Target, the bacterial UPF0102 protein CL3_25670: MQEEKRRKGPAGRKSTRARGARHEELAAAFLEKQGYVILEKNFFCRTGEIDIIAREGDTLVFVEVKYRKDLAAGDPAEAVNERKQEKIRKAAAFYLYARGLSPEQPCRFDVVAILGSDFRLLRDAF
Starting nanobody (VHH), numbered sequentially along the chain: QVQLVESGGGLVQAGGSLRLSCAASGATRGFDISTWFRQAPGKEREFVAAVSENGRYITYLPSVKGRFTISRDNAKNTVYLQMSSLKPEDTAVYYCGGLGPISNSDEYLRLYWGQGTQVTVSS

Structure prediction before any mutation:
Amino acid sequence: MQEEKRRKGPAGRKSTRARGARHEELAAAFLEKQGYVILEKNFFCRTGEIDIIAREGDTLVFVEVKYRKDLAAGDPAEAVNERKQEKIRKAAAFYLYARGLSPEQPCRFDVVAILGSDFRLLRDAF
Amino acid sequence: QVQLVESGGGLVQAGGSLRLSCAASGATRGFDISTWFRQAPGKEREFVAAVSENGRYITYLPSVKGRFTISRDNAKNTVYLQMSSLKPEDTAVYYCGGLGPISNSDEYLRLYWGQGTQVTVSS
């Protein structure tokens, strides 16, 4: 059990972090099956975070994992909102800098949408 | 209809070992990804391990890495979780799962679960 987290879980409920970790690991395996090479999981920086960083061919892919128990909780295939997109793009830019990658590195932003038990890949989602 | 059946659970003393098995039936081919999760009383189901169909992608929950090994036997359509150096905090119901296609698209998979097998580690 990794720890809880250097932070505490939410009061009285299933920790969002623990739930995200469960889906992130399966999402990474799902992407590997699609031919992605998983480079990092849970990249975190001051400006944001990226759930999975992978490579598909020469393209560096930043992946957001979205989970919903059912459609009453929202459709995970819905577009990532603009504020979240901005945070992901800033974190991706920092990743390129921190890893010494060319600013001309081909990049793409994908989503793994999970509705209940159904996993779907949304390429080039934003 | 796809069915996953776990076996091999039981009561074991701390420091001991168990091997869990998960047999799949009703599927015409194996799953693209096989996985084990566990759930202790009062807690959420927790990822333990996953392995791809060709065995080349394997990942573990950090707290079990080095103690647990997931593997596949394709001839038997069976997935294993070898658990060693067991601790009381490993006590849980262990669930076998598999991700497989539900259409002709390999980009749309469904996660199936077994009924679970109890593992109890006494101190």

The structures and binding outcomes on this page all come from models; none of them has been measured.

## Candidate 1: Tyr108Asn + Leu109Pro

Both swaps are in CDR3 of the nanobody. In the parent sequence, Tyr108 hydrogen-bonds to target Asp118 and lies against Asp118 and Arg120. Its neighbor Leu109 packs on target Phe30 and pairs backbone to backbone with Phe119.

The pair is predicted to strongly destabilize the complex, so the parent sequence stays. Asn108 keeps only Arg120, while Pro109 still reaches Phe30 and Phe119. The pose shifts, and Glu107 loses its backbone pairing and packing with target Leu121. A likely factor is that asparagine is too small to replace the tyrosine ring, though the two swaps are not separated.

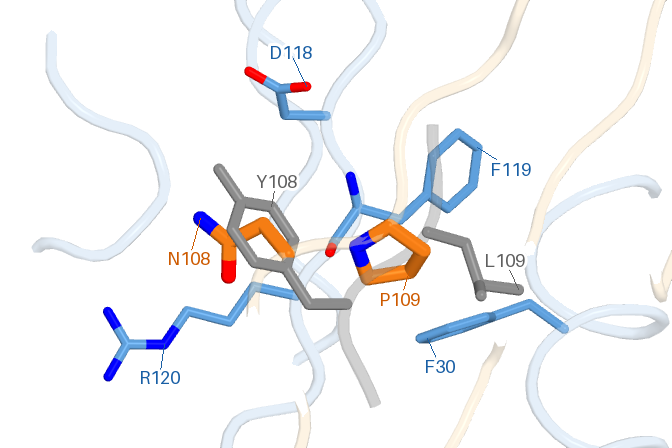
Tyr108Asn + Leu109Pro, with old side chains gray, new ones orange and target residues Phe30, Asp118, Phe119 and Arg120 blue. These views use one predicted model apiece and draw its polar contacts as dashes; the text counts only contacts that most of the models share.

## Candidate 2: Ile33Val + Asp106Pro + Tyr108Phe

Ile33, in CDR1, rests on target Ala29. In CDR3, the backbone of Asp106 hydrogen-bonds to target Gln34, and Tyr108 makes the Asp118 and Arg120 contacts described above.

This combination is computed to be unfavorable, and none of it is carried forward. Val33 still covers Ala29, and Phe108 still lies on Asp118 and Arg120. What disappears is the tyrosine's hydrogen bond to Asp118 and the one from the backbone at 106, where Pro106 is left with only a glancing contact to Gln34. Those two losses plausibly account for the result.

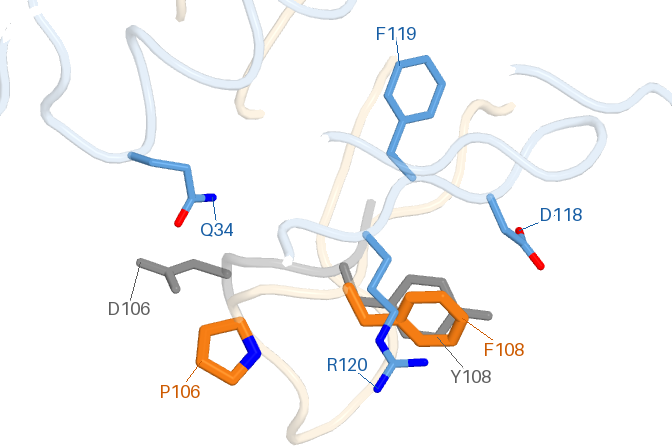
Asp106Pro and Tyr108Phe beside target residues Gln34, Asp118, Phe119 and Arg120.

## Candidate 3: Asp32Tyr + Tyr57Leu + Ile102Trp

Asp32 in CDR1 forms a salt bridge with target Lys33. Tyr57 in CDR2 spreads over target Ala28, Ala29, Glu32 and Ile38. Ile102 in CDR3 only grazes Asp118.

The three swaps together are predicted to destabilize the complex by a large margin; the parent sequence is kept. The model does not settle on a reliable bound structure, so there are no new contacts to read. One plausible cost is the negative charge facing Lys33, which tyrosine cannot supply.

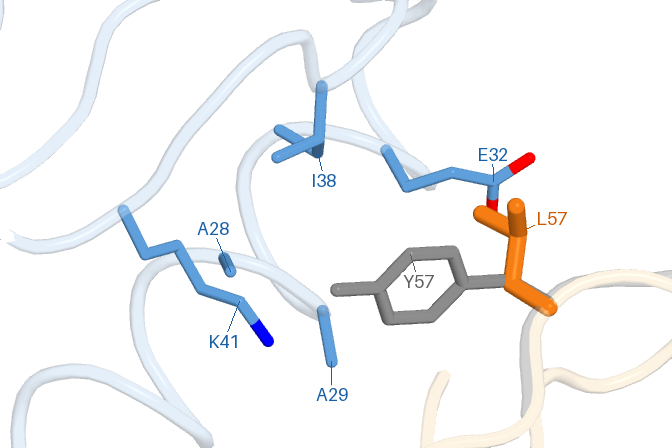
Tyr57Leu laid onto the parent pose, near target residues Ala28, Ala29, Glu32, Ile38 and Lys41.

## Candidate 4: Thr35Ile + Leu111Val

Thr35 in CDR1 touches target Leu26. Leu111, late in CDR3, packs on Leu26, Ser117 and Phe119 and pairs with the backbone of Ser117.

Computed as strongly unfavorable, this candidate leaves the parent sequence unchanged. Again no dependable pose emerges. Both new residues are nonpolar, so lost greasiness is not the explanation; valine's shorter side chain may fill the space at 111 less well, but the contacts cannot confirm it.

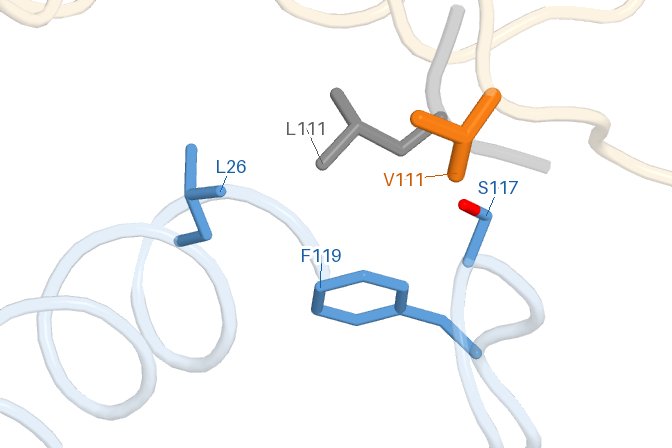
Leu111Val laid onto the parent pose, near target residues Leu26, Ser117 and Phe119.

## Candidate 5: Ser52Thr + Tyr108Phe + Leu109Val

Ser52 in CDR2 just brushes target Glu32. Tyr108 and Leu109 hold the same Asp118, Arg120, Phe30 and Phe119 contacts as at the start.

This trio is predicted to stabilize the complex, and all three swaps enter the parent sequence. Thr52 now packs on Lys33, Phe108 adds Phe119 to its contacts, and Val109 keeps both the Phe30 contact and the backbone pairing. Ile33 and Ile102 also reach Phe30. Some contacts of Asp106 and Glu107 are lost, so the gain probably comes from broader nonpolar packing around Phe30 and Phe119.

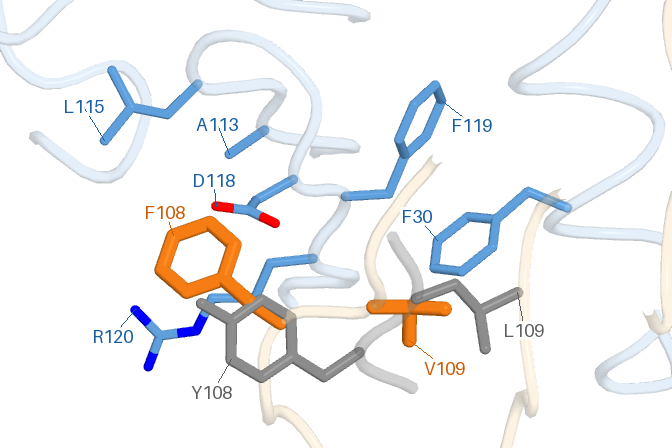
Tyr108Phe and Leu109Val among target residues Phe30, Ala113, Leu115, Asp118, Phe119 and Arg120.

## Candidate 6: Ile33Val + Ser103Ile

In the new parent sequence, Ile33 packs on target Ala29, Phe30 and Lys33. Ser103 in CDR3 is at the edge, near Gln34.

The change is computed to be neutral, and the parent sequence stands. Val33 retains only Ala29, and Ile103 finds no lasting partner on the target. Ser105 gains a hydrogen bond to target Arg123, which may offset the thinner packing of the smaller valine.

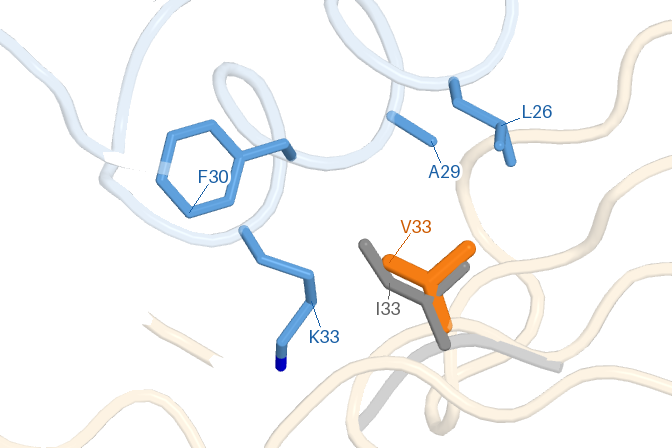
Ile33Val beside target residues Leu26, Ala29, Phe30 and Lys33.

## Candidate 7: Ile33Tyr + Asn54Tyr + Phe108Arg

Ile33 sits on Ala29, Phe30 and Lys33, and Phe108 on Asp118, Phe119 and Arg120. Asn54 in CDR2 has no steady contact with the target.

Together these swaps are predicted to be heavily destabilizing and are dropped. The bound arrangement cannot be trusted, so individual contacts are unknown. Arg108 would bring a positive charge toward target Arg120, a likely source of repulsion.

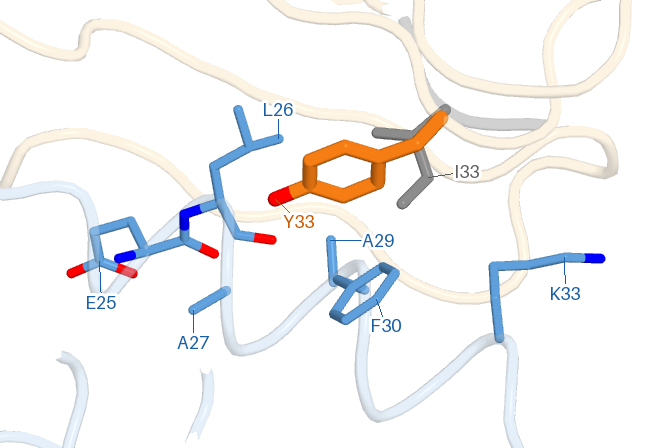
Ile33Tyr laid onto the parent pose, near target residues Glu25, Leu26, Ala27, Ala29, Phe30 and Lys33.

## Candidate 8: Arg56His + Glu107Tyr

Arg56 in CDR2 forms a salt bridge with target Glu32. Glu107 in CDR3 makes only light contact with Phe119 and Arg120.

The model finds this pair unfavorable, and the parent sequence is retained. Neither His56 nor Tyr107 holds a steady contact. Ile102 also comes away from Phe30 and Lys33, while framework residue Phe37 gains Arg22. Loss of the Arg56–Glu32 charge pair is a reasonable part of the explanation.

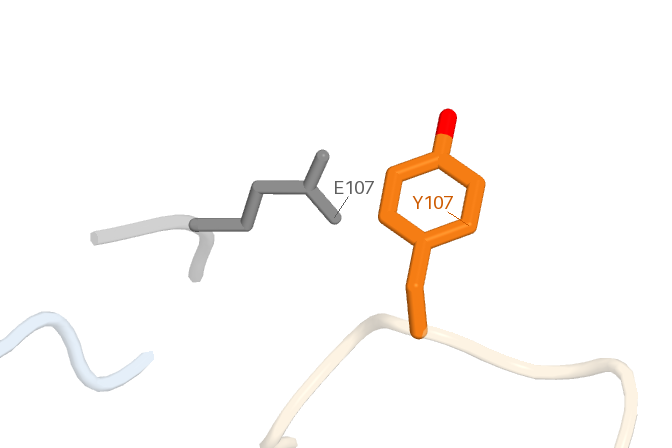
Glu107Tyr, with the old binder laid onto the new pose and no target residue close enough to be drawn.

## Candidate 9: Ala50Tyr + Tyr57His + Asn104Lys

Ala50 in CDR2 lightly touches target Leu26. Tyr57 covers Ala28, Ala29, Glu32 and Ile38 and now hydrogen-bonds to Lys41. Asn104 in CDR3 skirts Gln34 and Arg123.

The outcome is computed to be unfavorable, with no swap carried forward. Tyr50 gains Glu25, Leu26 and Ala29, and Lys104 gains Gln34, yet His57 keeps only a faint touch on Glu32. Thr59 loses its hydrogen bonds to Glu25 and Lys41. The new contacts apparently do not repay the loss of the broad tyrosine surface.

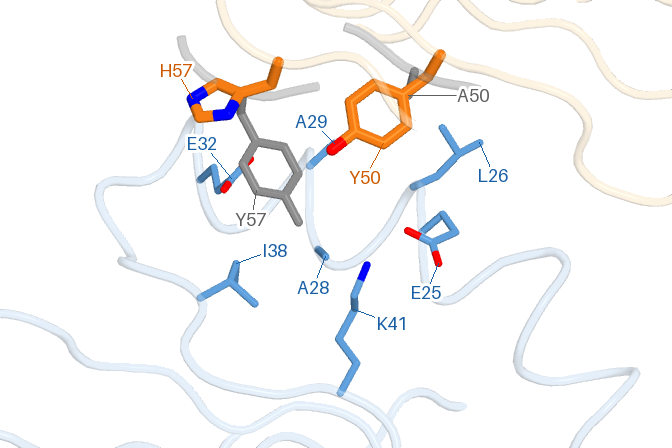
Ala50Tyr and Tyr57His among target residues Glu25, Leu26, Ala28, Ala29, Glu32, Ile38 and Lys41.

## Candidate 10: Ile33Thr + Asn104Glu + Arg110Ser

Ile33 packs on Ala29, Phe30 and Lys33; Asn104 stays peripheral. Arg110 in CDR3 forms a salt bridge with target Asp118.

The set is predicted to destabilize the complex severely, and the parent sequence remains. No trustworthy pose is available. Serine carries no charge to answer Asp118, which probably hurts, although threonine at 33 is also more polar than isoleucine.

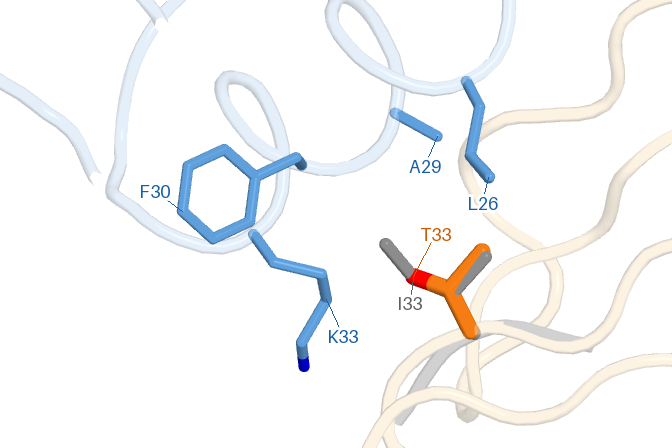
Ile33Thr laid onto the parent pose, near target residues Leu26, Ala29, Phe30 and Lys33.

## Candidate 11: Arg56His + Tyr57His + Asp106Gln

Arg56 pairs with Glu32, and Tyr57 holds its wide patch plus Lys41. Asp106 forms a salt bridge with target Arg120 and a backbone hydrogen bond to it.

This candidate is computed to be very unfavorable and goes no further. His57 keeps a hydrogen bond and packing with Glu32 but nothing else, while His56 and Gln106 lose steady contact. Thr59 drops its hydrogen bonds too. Fewer charge pairs and a smaller ring at 57 fit the result.

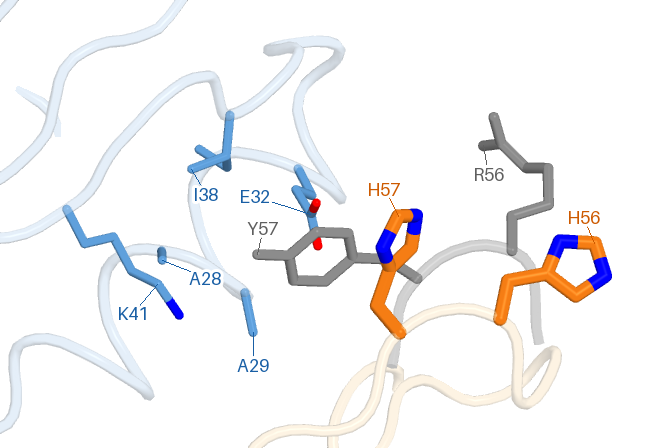
Arg56His and Tyr57His beside target residues Ala28, Ala29, Glu32, Ile38 and Lys41.

## Candidate 12: Ile33Glu + Arg110Leu

Ile33 lies on Ala29, Phe30 and Lys33, and Arg110 is paired with Asp118.

A large destabilization is predicted, so the parent sequence is unchanged. The pose is too uncertain to interpret. Leucine, like serine in candidate 10, removes the positive charge facing Asp118; glutamate also puts a charge where a nonpolar side chain had packed.

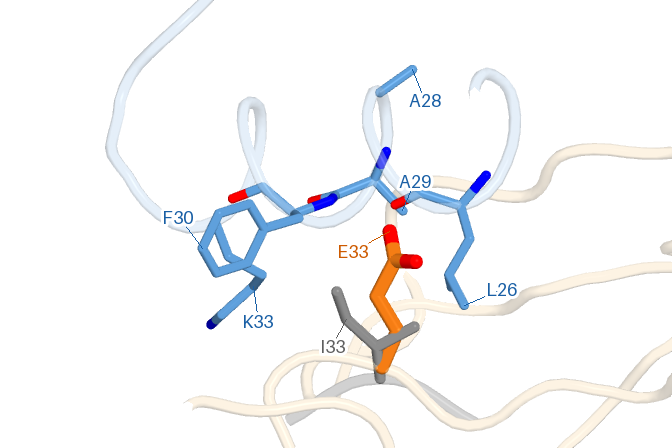
Ile33Glu laid onto the parent pose, near target residues Leu26, Ala28, Ala29, Phe30 and Lys33.

## Candidate 13: Leu99Lys + Phe108Asn

Leu99, early in CDR3, packs on target Phe30 and Phe119. Phe108 packs on Asp118, Phe119 and Arg120.

Both swaps are rejected: the pair is computed to be strongly unfavorable. No firm structure shows where the new side chains go. Replacing two nonpolar residues with polar ones beside Phe119 is the probable problem.

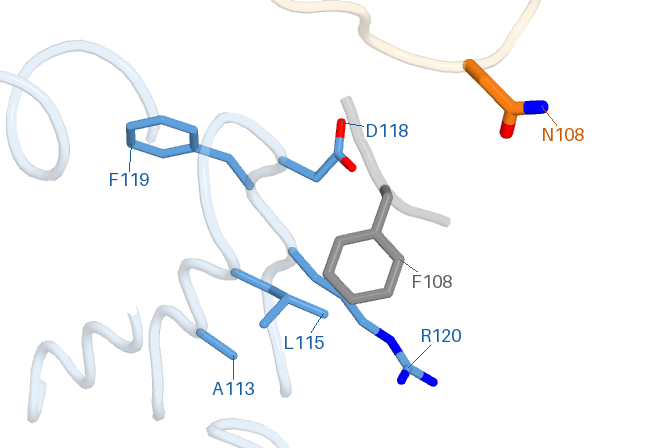
Phe108Asn laid onto the parent pose, near target residues Ala113, Leu115, Asp118, Phe119 and Arg120.

## Candidate 14: Ile102Lys + Asp106Glu

Ile102 packs on Phe30, Lys33 and Gln34. Asp106 has its salt bridge and backbone hydrogen bond with Arg120.

Stability is predicted to be essentially unchanged, and the parent sequence stays. Lys102 and Glu106 both lack steady target contacts, and Phe108 loses Phe119. The contacts alone do not explain why so much can be lost at so little computed cost.

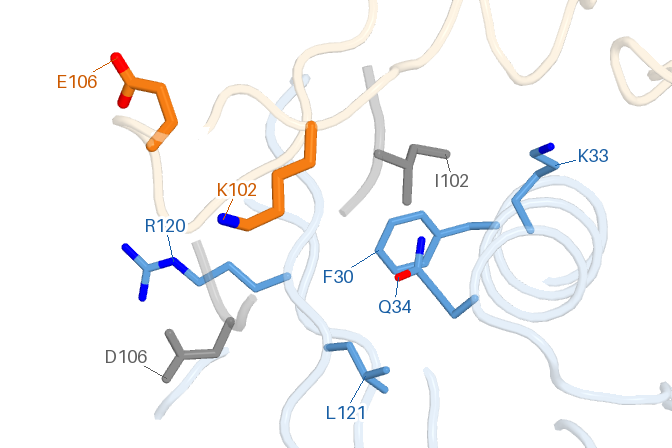
Ile102Lys and Asp106Glu beside target residues Phe30, Lys33, Gln34, Arg120 and Leu121.

## Candidate 15: Ile33Val + Asp106Pro

Ile33 still covers Ala29, Phe30 and Lys33, and Asp106 still engages Arg120.

This time the two swaps are computed to be favorable and join the parent sequence. Val33 keeps Ala29, and the backbone of Pro106 hydrogen-bonds to Gln34. The pose shifts: Asp32 regains its salt bridge with Lys33, Phe37 reaches Arg22 and Thr52 reaches Ala29, while Leu99 and Ile102 lose packing. The restored charge pair may help. The same two swaps were part of candidate 2, which lacked Thr52 and Val109, so their value seems to depend on context.

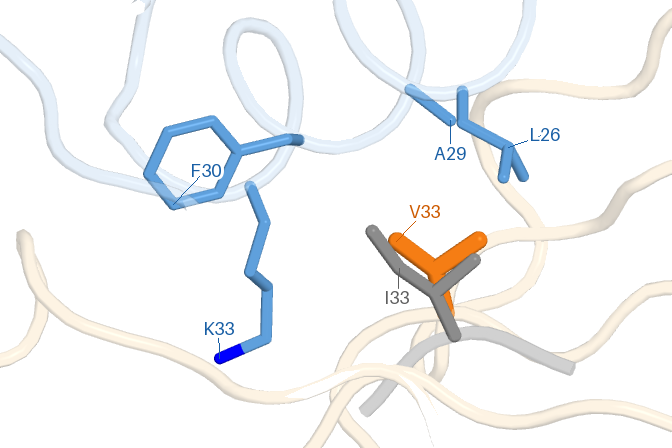
Ile33Val beside target residues Leu26, Ala29, Phe30 and Lys33.

## Candidate 16: Tyr57Gly + Pro106Ser

Tyr57 packs on Ala28, Ala29, Glu32 and Ile38 and hydrogen-bonds to Lys41. Pro106 offers its backbone hydrogen bond to Gln34.

The prediction is strong destabilization, and neither swap is kept. The bound pose is unreliable. Glycine has no side chain to cover the target here, which is the likeliest cost.

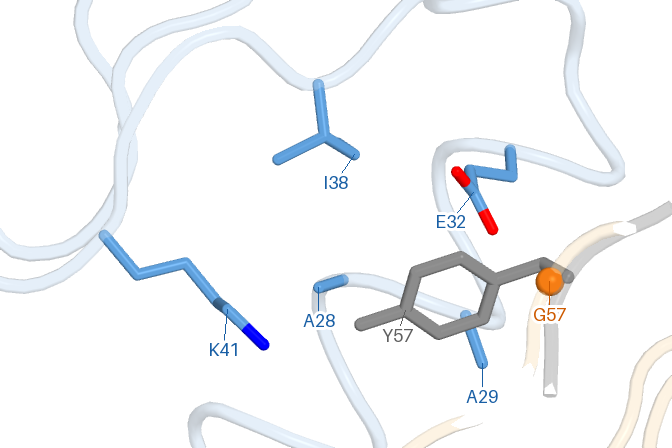
Tyr57Gly beside target residues Ala28, Ala29, Glu32, Ile38 and Lys41.

## Candidate 17: Thr52Leu + Gly100Leu

Thr52 packs on target Ala29. Gly100 in CDR3 has no steady target contact.

The pair is predicted to stabilize the complex, and both swaps are carried forward. Leu52 packs on Glu32 and Lys33, while Leu100 still touches nothing steadily. Leu99 regains Phe30 and Leu111 again packs on Phe119. Against this, Asp32 loses its salt bridge and Arg29 sits near the like-charged Lys33. Leucine's larger nonpolar side chain plausibly helps at 52; any contribution from Leu100 is unclear.

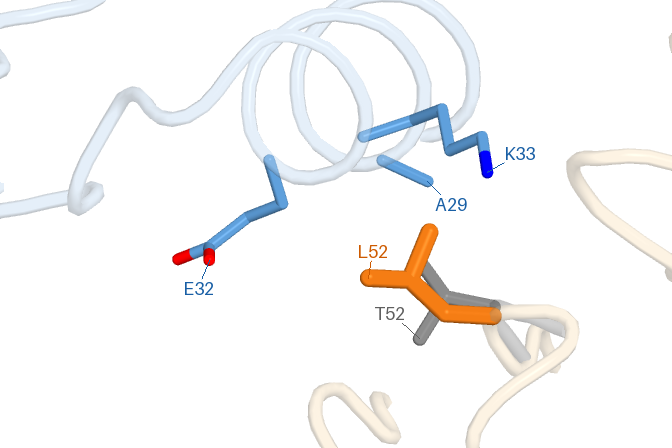
Thr52Leu beside target residues Ala29, Glu32 and Lys33.

## Overall best and what the target favors

The last candidate is the overall best, computed to be far more favorable than the starting nanobody. It carries Ile33Val, Ser52Leu, Gly100Leu, Asp106Pro, Tyr108Phe and Leu109Val.

Final nanobody: QVQLVESGGGLVQAGGSLRLSCAASGATRGFDVSTWFRQAPGKEREFVAAVLENGRYITYLPSVKGRFTISRDNAKNTVYLQMSSLKPEDTAVYYCGGLLPISNSPEFVRLYWGQGTQVTVSS

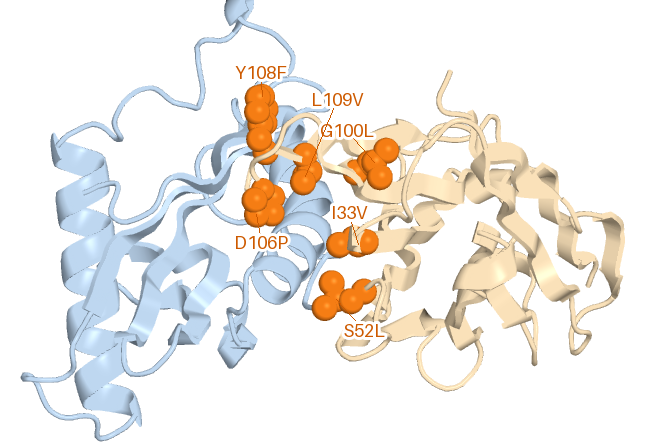
The whole final complex, with the target pale blue, the nanobody pale orange and the side chains that differ from the start shown as orange spheres.

The predictions favor a nonpolar center with matched charges around it. On the binder, Leu99, Val109 and Leu111 cover target Phe30, Phe119 and Leu26. Position 108 favors an aromatic residue beside Asp118; asparagine and arginine there appear only in strongly unfavorable candidates. Position 33 suits a compact nonpolar side chain against Ala29: valine is tolerated or better in the later parent sequences, while tyrosine, threonine and glutamate all occur in poor combinations.

Tyr57 looks like the anchor of CDR2. Leucine, histidine and glycine there all coincide with unfavorable outcomes, though never as single swaps. Nearby, leucine at 52 is the best choice seen.

Charge should answer charge. Arg110 faces Asp118, Glu53 faces Lys33 and Glu107 faces Arg123; both candidates that neutralize Arg110 fare badly. Keeping Arg56 also looks prudent. Position 106 is more flexible: proline works in the later context and glutamate is neutral in its pair, but glutamine and serine appear in unfavorable sets.

The predictions advise against polar replacements in the nonpolar center, shrinking Tyr57, or removing the charge partner of Asp118. Because every candidate combines swaps, these remain working rules rather than proven single-residue effects.